The target is the tail terminator protein, with this sequence: MLPLSRPNPNAEKLVCAYLSPFFENVASHRWVDAPTPFILVKRLPGGGQGEVSDCALMSIKVFGKDVDEAGDLADEVHERMRKWKPKDTVSYGGHSFGINLLEVEDAPFWLDYGDDTEECYTARYWVHLRVDYV

The starting binder is a nanobody, numbered sequentially along its chain: EVQLVESGGGLVQPGGSLRLSCAASGFKFRHYAMHWVRQAPGKGLEWIGRISIEGFTNYAPSLKSLVTISRDNSKNTLYLQMNSLRAEDTATYYCVRPGGRGFRLEEGHWGQGTTVTVSS

All structures and binding effects described here are computed predictions, not experimental measurements.

## Step 1: Glu54 and Arg101

The first mutations are Glu54 to Thr and Arg101 to Leu, in the binder's CDR2 and CDR3 loops. The starting design has no reliable placement on the target, so the old contacts are unknown. The variant is predicted to be a weaker binder. Its placement is also uncertain, leaving the loss unexplained, and the start remains the best design so far.

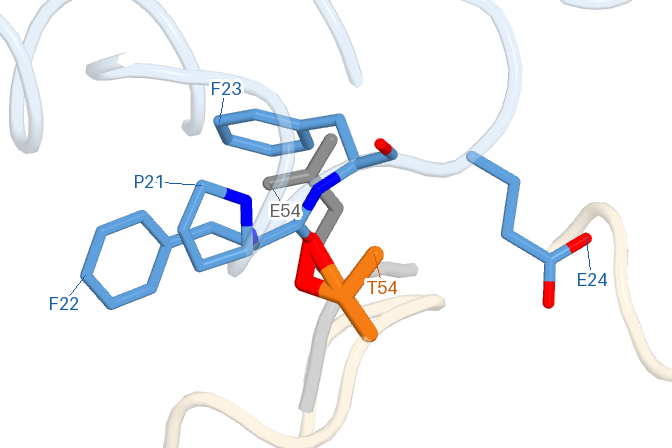
Glu54 to Thr near target Pro21 through Glu24, with the old binder laid onto the new pose, the old side chain gray, the new one orange and target residues blue. The close-ups each come from a single predicted structure, whose polar contacts are dashed; the text counts only contacts that most of the models share.

## Step 2: Arg50 and Phe103

Arg50 to Leu removes a charge from CDR2, and Phe103 to Leu removes a ring from CDR3. Neither old residue has known partners. In the model, this variant seems to bind less strongly than the start. No dependable structure shows why, and both mutations are dropped.

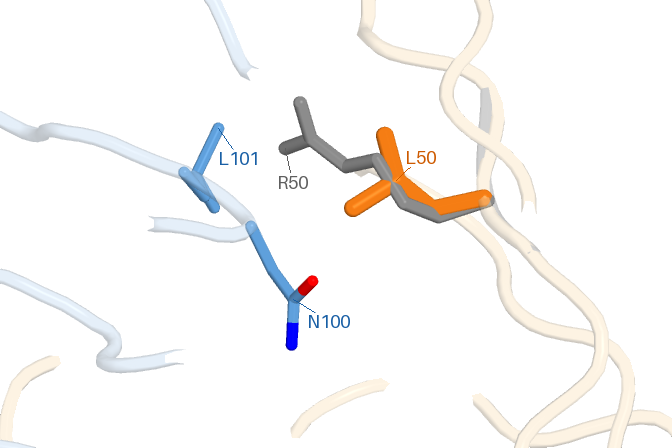
Arg50 to Leu near target Asn100 and Leu101, with the old binder laid onto the new pose.

## Step 3: Ile53 and Phe56

Ile53 to Val shortens one CDR2 side chain, while Phe56 to Tyr adds a hydroxyl to another. Their original contacts are again unknown. Together they seem to diminish predicted affinity. The complex is still too uncertain to interpret, and the starting sequence stays.

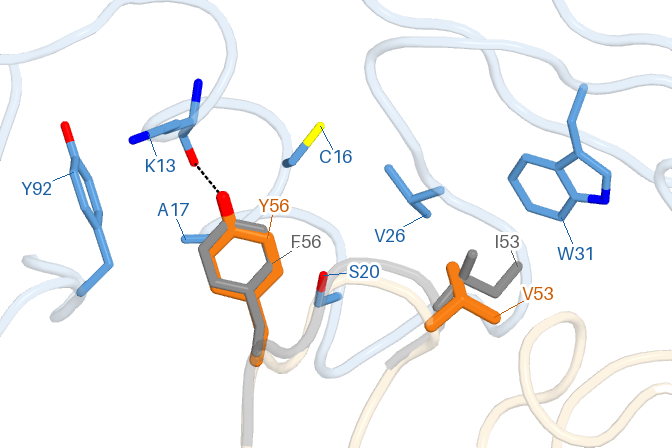
Ile53 to Val and Phe56 to Tyr, with target residues including Cys16, Ala17, Val26 and Tyr92.

## Step 4: Pro98

Pro98 to Gly replaces a rigid CDR3 residue, of unknown contacts, with the most flexible amino acid. Predicted engagement of the target improves, making this the best design so far.

The binder now has a credible placement, yet Gly98 only grazes target Glu24. The benefit is probably indirect: proline restricts the backbone, and removing it may let the loop take a shape that fits.

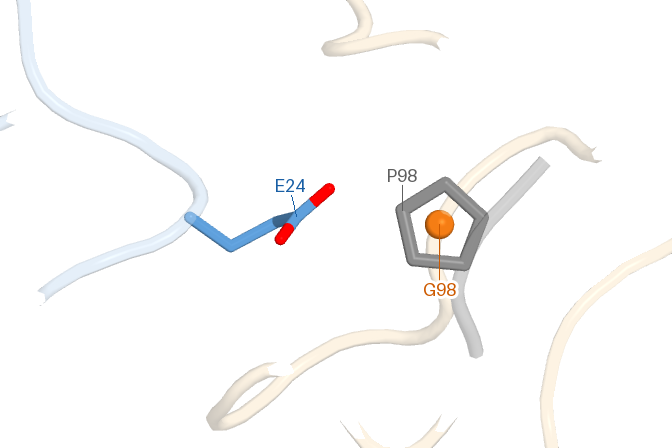
Pro98 to Gly beside target Glu24.

## Step 5: His31 and Ala33

His31 to Val and Ala33 to Asn both alter CDR1. Binder His31 lies against target Trp31 and hydrogen-bonds to it, while binder Ala33 rests on target Glu24. The variant is predicted to be a far weaker binder than the best design so far and is discarded.

It can no longer be placed reliably. A lost hydrogen bond and crowding by the larger asparagine are both plausible causes.

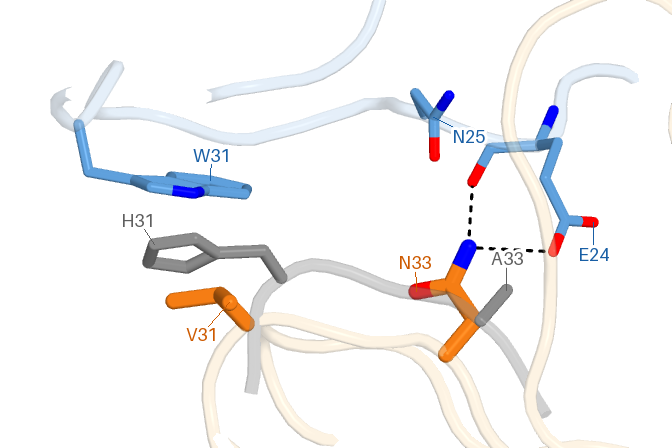
His31 to Val and Ala33 to Asn, with target Glu24, Asn25 and Trp31.

## Step 6: Asn58 and Gly100

Asn58 to Pro changes a CDR2 residue that sits against target Pro21, and Gly100 to Leu changes a CDR3 residue that brushes target Glu24. This variant seems to bind less strongly in the model, so neither is kept. Its contacts are uncertain, though either mutation could restrict backbone shapes that the binder needs.

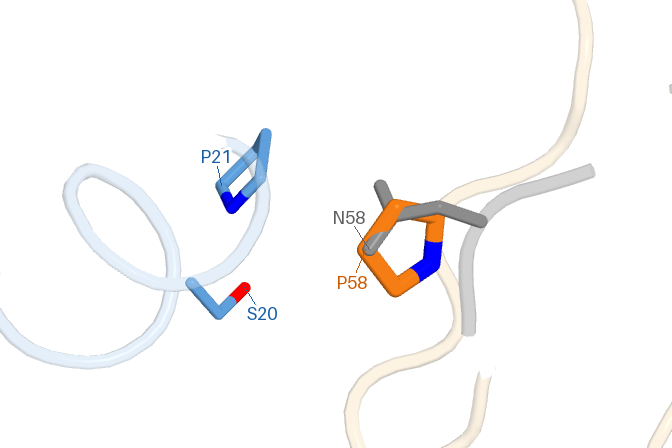
Asn58 to Pro near target Ser20 and Pro21.

## Step 7: His31 and Phe103

His31 to Val now comes with Phe103 to Tyr. The histidine hydrogen-bonds to target Trp31, and the phenylalanine leans on target Pro21 and Phe22. The pair seems to diminish predicted affinity sharply and is set aside.

No trustworthy placement remains. A hydroxyl can be costly in a nonpolar contact, but this step alone cannot divide the blame.

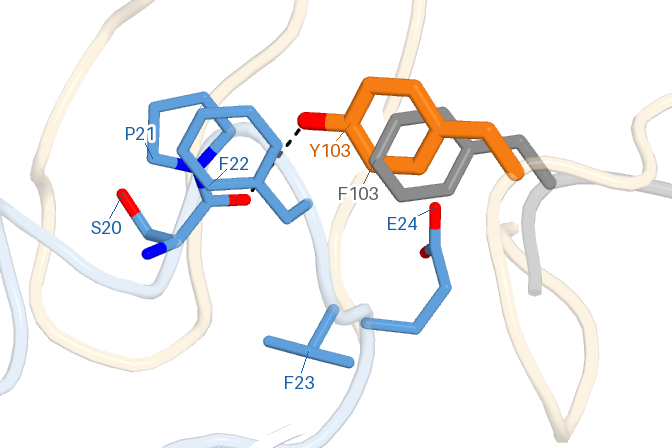
Phe103 to Tyr beside the target stretch from Ser20 through Glu24.

## Step 8: Arg101 and Gly102

Arg101 to Gly and Gly102 to Arg shift an arginine one place along CDR3. Binder Arg101 touches target Asp72 and forms a salt bridge, a pairing of opposite charges, with target Glu76. Binder Gly102 skims target Glu24. Predicted engagement is comparable to that of the best design so far, which stays unchanged.

Gly101 makes a backbone-to-backbone hydrogen bond with target Glu24, and Arg102 lies against target Phe23. These gains may offset the lost salt bridge and a lost contact between binder Phe56 and target Ser20.

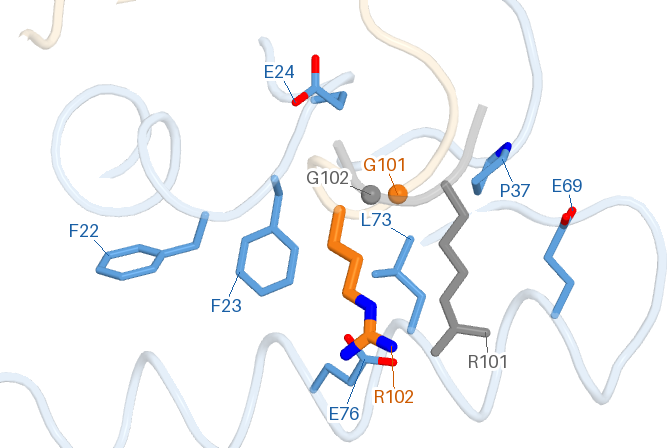
Arg101 to Gly and Gly102 to Arg, with target residues including Phe23, Glu24 and Glu76.

## Step 9: His31

His31 to Val appears alone, removing the ring that touches and hydrogen-bonds to target Trp31. The variant is predicted to be a weaker binder and is not kept.

Valine contacts target Trp31 and Pro35, but this packing apparently does not repay the missing hydrogen bond. The larger losses in steps 5 and 7 suggest that Asn33 and Tyr103 each add harm, at least alongside Val31.

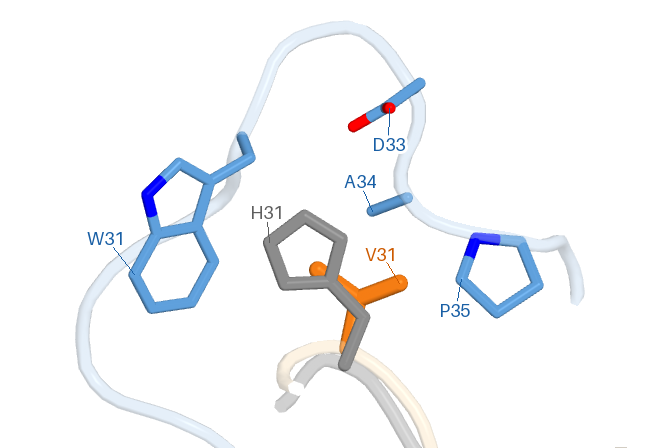
His31 to Val, with target Trp31, Asp33, Ala34 and Pro35.

## Step 10: Glu54 and Phe103

The mutations are Glu54 to Asp and Phe103 to Asp. Binder Glu54 touches target Ala27 and hydrogen-bonds to both the backbone and side chain of target Ser28, while Phe103 covers target Pro21 and Phe22. The modelled variant seems to bind less strongly and is dropped.

Asp54 keeps only the Ala27 contact, probably because it is one carbon too short for the hydrogen bonds. Asp103 finds no stable partner. Either loss could matter, despite a new contact between binder His31 and target Pro35.

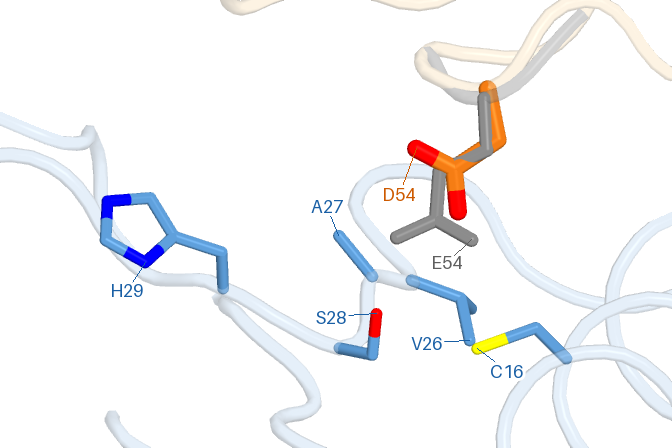
Glu54 to Asp, with target residues including Ala27 and Ser28.

## Step 11: Arg101 and Gly102

Arg101 to Tyr is paired with Gly102 to Arg. The old arginine meets target Asp72 and Glu76, and the glycine lightly touches target Glu24. The mutations seem to enhance predicted affinity, and both join Gly98 in the best design so far.

Tyr101 nestles against target Pro37, Leu73 and Glu76, hydrogen-bonds to Glu76, and pairs its backbone with that of target Glu24. Arg102 takes over the salt bridge to Glu76, while binder Phe56 again leaves target Ser20. The step 8 variant differs only in having Gly101, so tyrosine accounts for the gap, probably by filling space that glycine leaves empty and adding a polar contact.

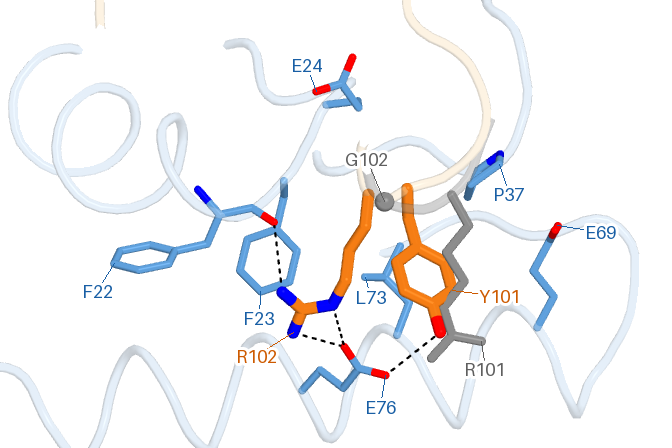
Arg101 to Tyr and Gly102 to Arg, with target residues including Glu24, Pro37, Leu73 and Glu76.

## Step 12: Phe103

Phe103 to Val shrinks a residue that now only grazes target Glu24. Predicted engagement is reduced, so phenylalanine stays.

Valine actually makes fuller contact with Glu24, so the contacts do not explain the result. Perhaps the ring supports the shape of CDR3.

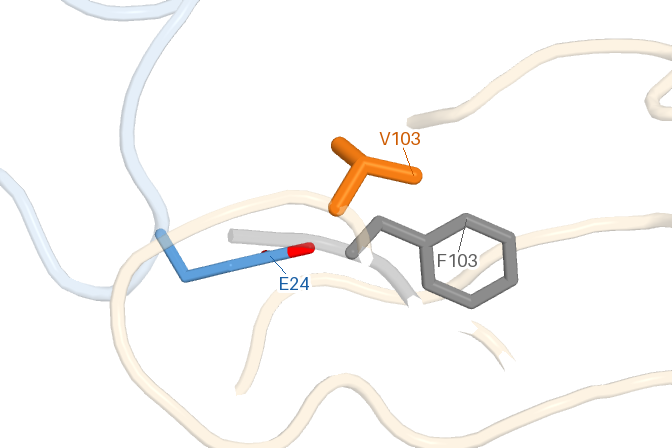
Phe103 to Val beside target Glu24.

## Step 13: His31 and Ala33

His31 to Phe replaces the hydrogen-bond partner of target Trp31, and Ala33 to Val enlarges a residue just touching target Glu24. The variant is predicted to be a weaker binder and is discarded.

Phe31 rests on the tryptophan without a hydrogen bond, Val33 presses on Glu24, and binder Tyr32 loses target Pro35. A ring alone may be a poor substitute for histidine, or the added bulk may displace CDR1.

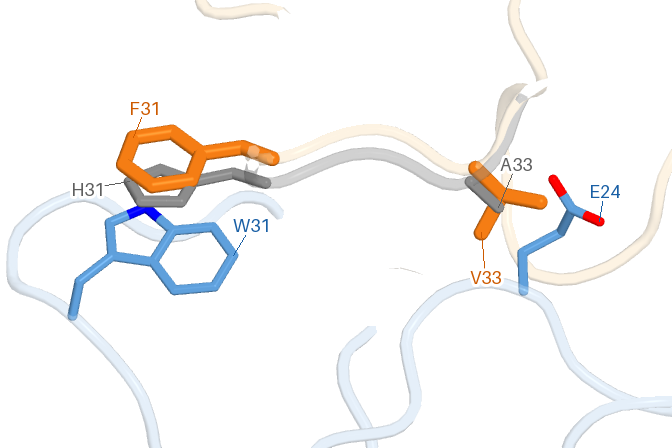
His31 to Phe and Ala33 to Val, with target Glu24 and Trp31.

## Step 14: Arg50 and Phe56

Arg50 to Ser and Phe56 to Thr shorten two CDR2 side chains. The arginine hydrogen-bonds to the backbone of target Ser20, and the phenylalanine spans target Lys13, Cys16, Ala17 and Tyr92. In the model, the variant seems to bind less strongly, and neither mutation is kept.

Ser50 has no lasting contact, and Thr56 reaches only Ala17. Binder Asn58 gains a hydrogen bond to Ser20, but binder Tyr32 and Tyr101 lose their packing against target Pro35 and Glu76, respectively. The short side chains probably cannot cover this target helix.

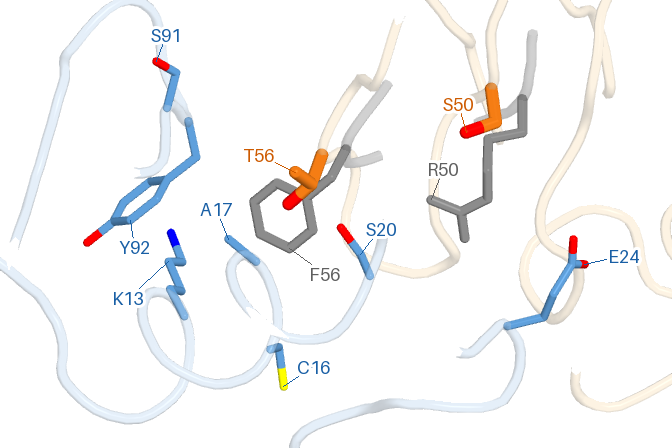
Arg50 to Ser and Phe56 to Thr, with target residues including Lys13, Ala17, Ser20 and Tyr92.

## Step 15: Phe56

Phe56 to Ile puts a branched hydrophobic side chain in place of the ring lying across target Lys13, Cys16, Ala17 and Tyr92. It seems to diminish predicted affinity, so Phe56 remains.

Isoleucine holds only Cys16 and Ala17. Elsewhere, binder Lys28 and Glu54 gain packing against target Asp33 and Ser28, respectively, while binder Ile53 loses target Asn25. Hydrophobicity alone appears insufficient for a patch suited to a broad, flat ring.

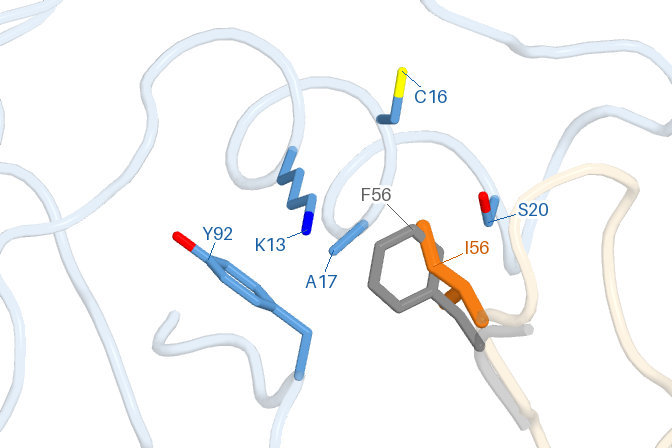
Phe56 to Ile, with target Lys13, Cys16, Ala17, Ser20 and Tyr92.

## Step 16: His31 and Ala33

His31 to Ala accompanies Ala33 to Val. The histidine is hydrogen-bonded to target Trp31, and the old alanine brushes target Glu24. Computed engagement falls, and both mutations are dropped.

Ala31 makes only glancing contact with target Asn25, Trp31 and Pro35, while Val33 again presses on Glu24. The cause could be the uncompensated loss at the tryptophan, the bulk at binder position 33, or both.

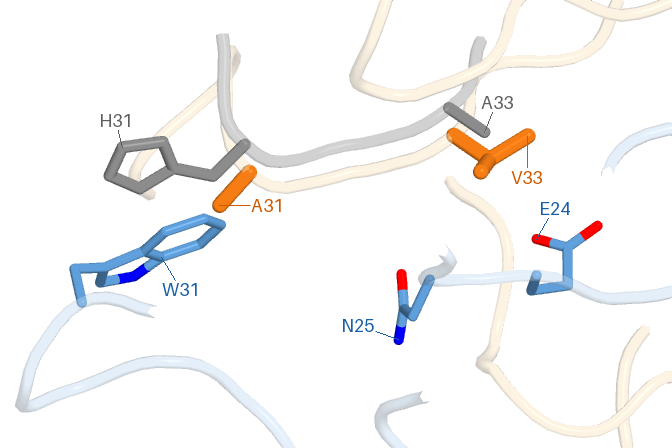
His31 to Ala and Ala33 to Val, with target Glu24, Asn25 and Trp31.

## Step 17: His31 and Gly99

His31 to Ser changes the partner of target Trp31, and Gly99 to His changes a CDR3 residue that skims target Glu24. The variant is predicted to be a stronger binder than the best design so far, and both mutations are kept.

Ser31 sits against target Pro35, while His99 has no consistent target contact. Binder Arg30 now lies on target Trp31, and binder Ile53 gains target Ala27 and Phe38. The interface may resettle so that other residues compensate for His31, but neither mutation can be credited alone.

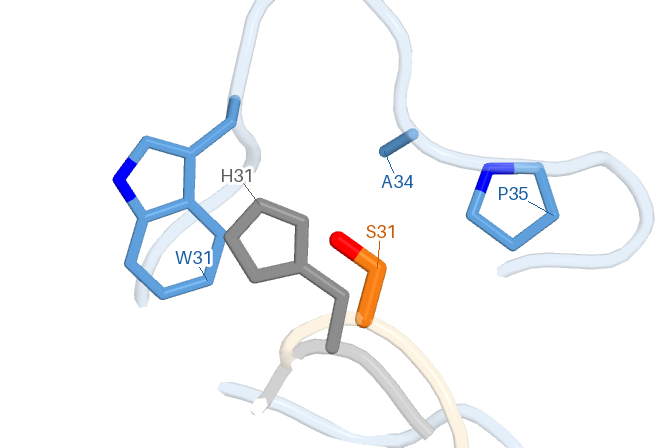
His31 to Ser, with target Trp31, Ala34 and Pro35.

## What the predictions favor

The best design overall carries Pro98 to Gly, Arg101 to Tyr, Gly102 to Arg, His31 to Ser and Gly99 to His. It is predicted to bind far better than the start, with moderate confidence in its modelled interface.

Its sequence is: EVQLVESGGGLVQPGGSLRLSCAASGFKFRSYAMHWVRQAPGKGLEWIGRISIEGFTNYAPSLKSLVTISRDNSKNTLYLQMNSLRAEDTATYYCVRGHGYRFRLEEGHWGQGTTVTVSS

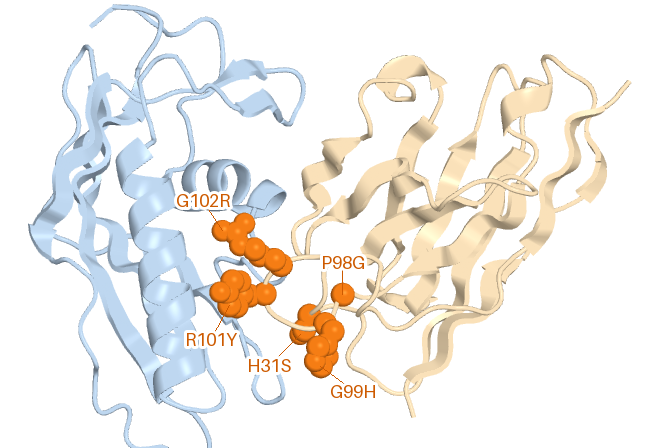
The final complex, with the target pale blue, the binder pale orange and side chains that differ from the start as orange spheres.

In CDR3, the predictions favor a flexible glycine at 98 and a tyrosine at 101, which fits against target Phe23, Pro37 and Leu73 and hydrogen-bonds to target Glu24 and Glu76. Beside it, a positive Arg102 pairs with Glu76 and hydrogen-bonds to the backbone of target Phe22.

In CDR2, they favor a broad aromatic ring at 56, across the target helix and Tyr92. Paired mutations also suggest keeping the long polar side chains of Arg50 and Glu54, which reach target Ser20 and Ser28. Hydrophobic Ile53 meets target Asn25, Ala27 and Phe38, and Asn58 rests on target Pro21.

In CDR1, Lys28 forms a salt bridge with target Asp33, Arg30 covers target Trp31, and Ser31 and Tyr32 meet target Pro35. Small Ala33 and hydrogen-bonding His35 face target Glu24. Serine is favored at binder position 31 together with His99, but is untested alone.

The predictions discourage shortening the CDR2 contact residues, enlarging Ala33, placing a nonpolar residue at binder position 31, or replacing Phe103, even though it lies outside the final contacts. Much of that evidence comes from paired mutations, so the firmest warnings are against Val31, Ile56 and Val103 in the binder.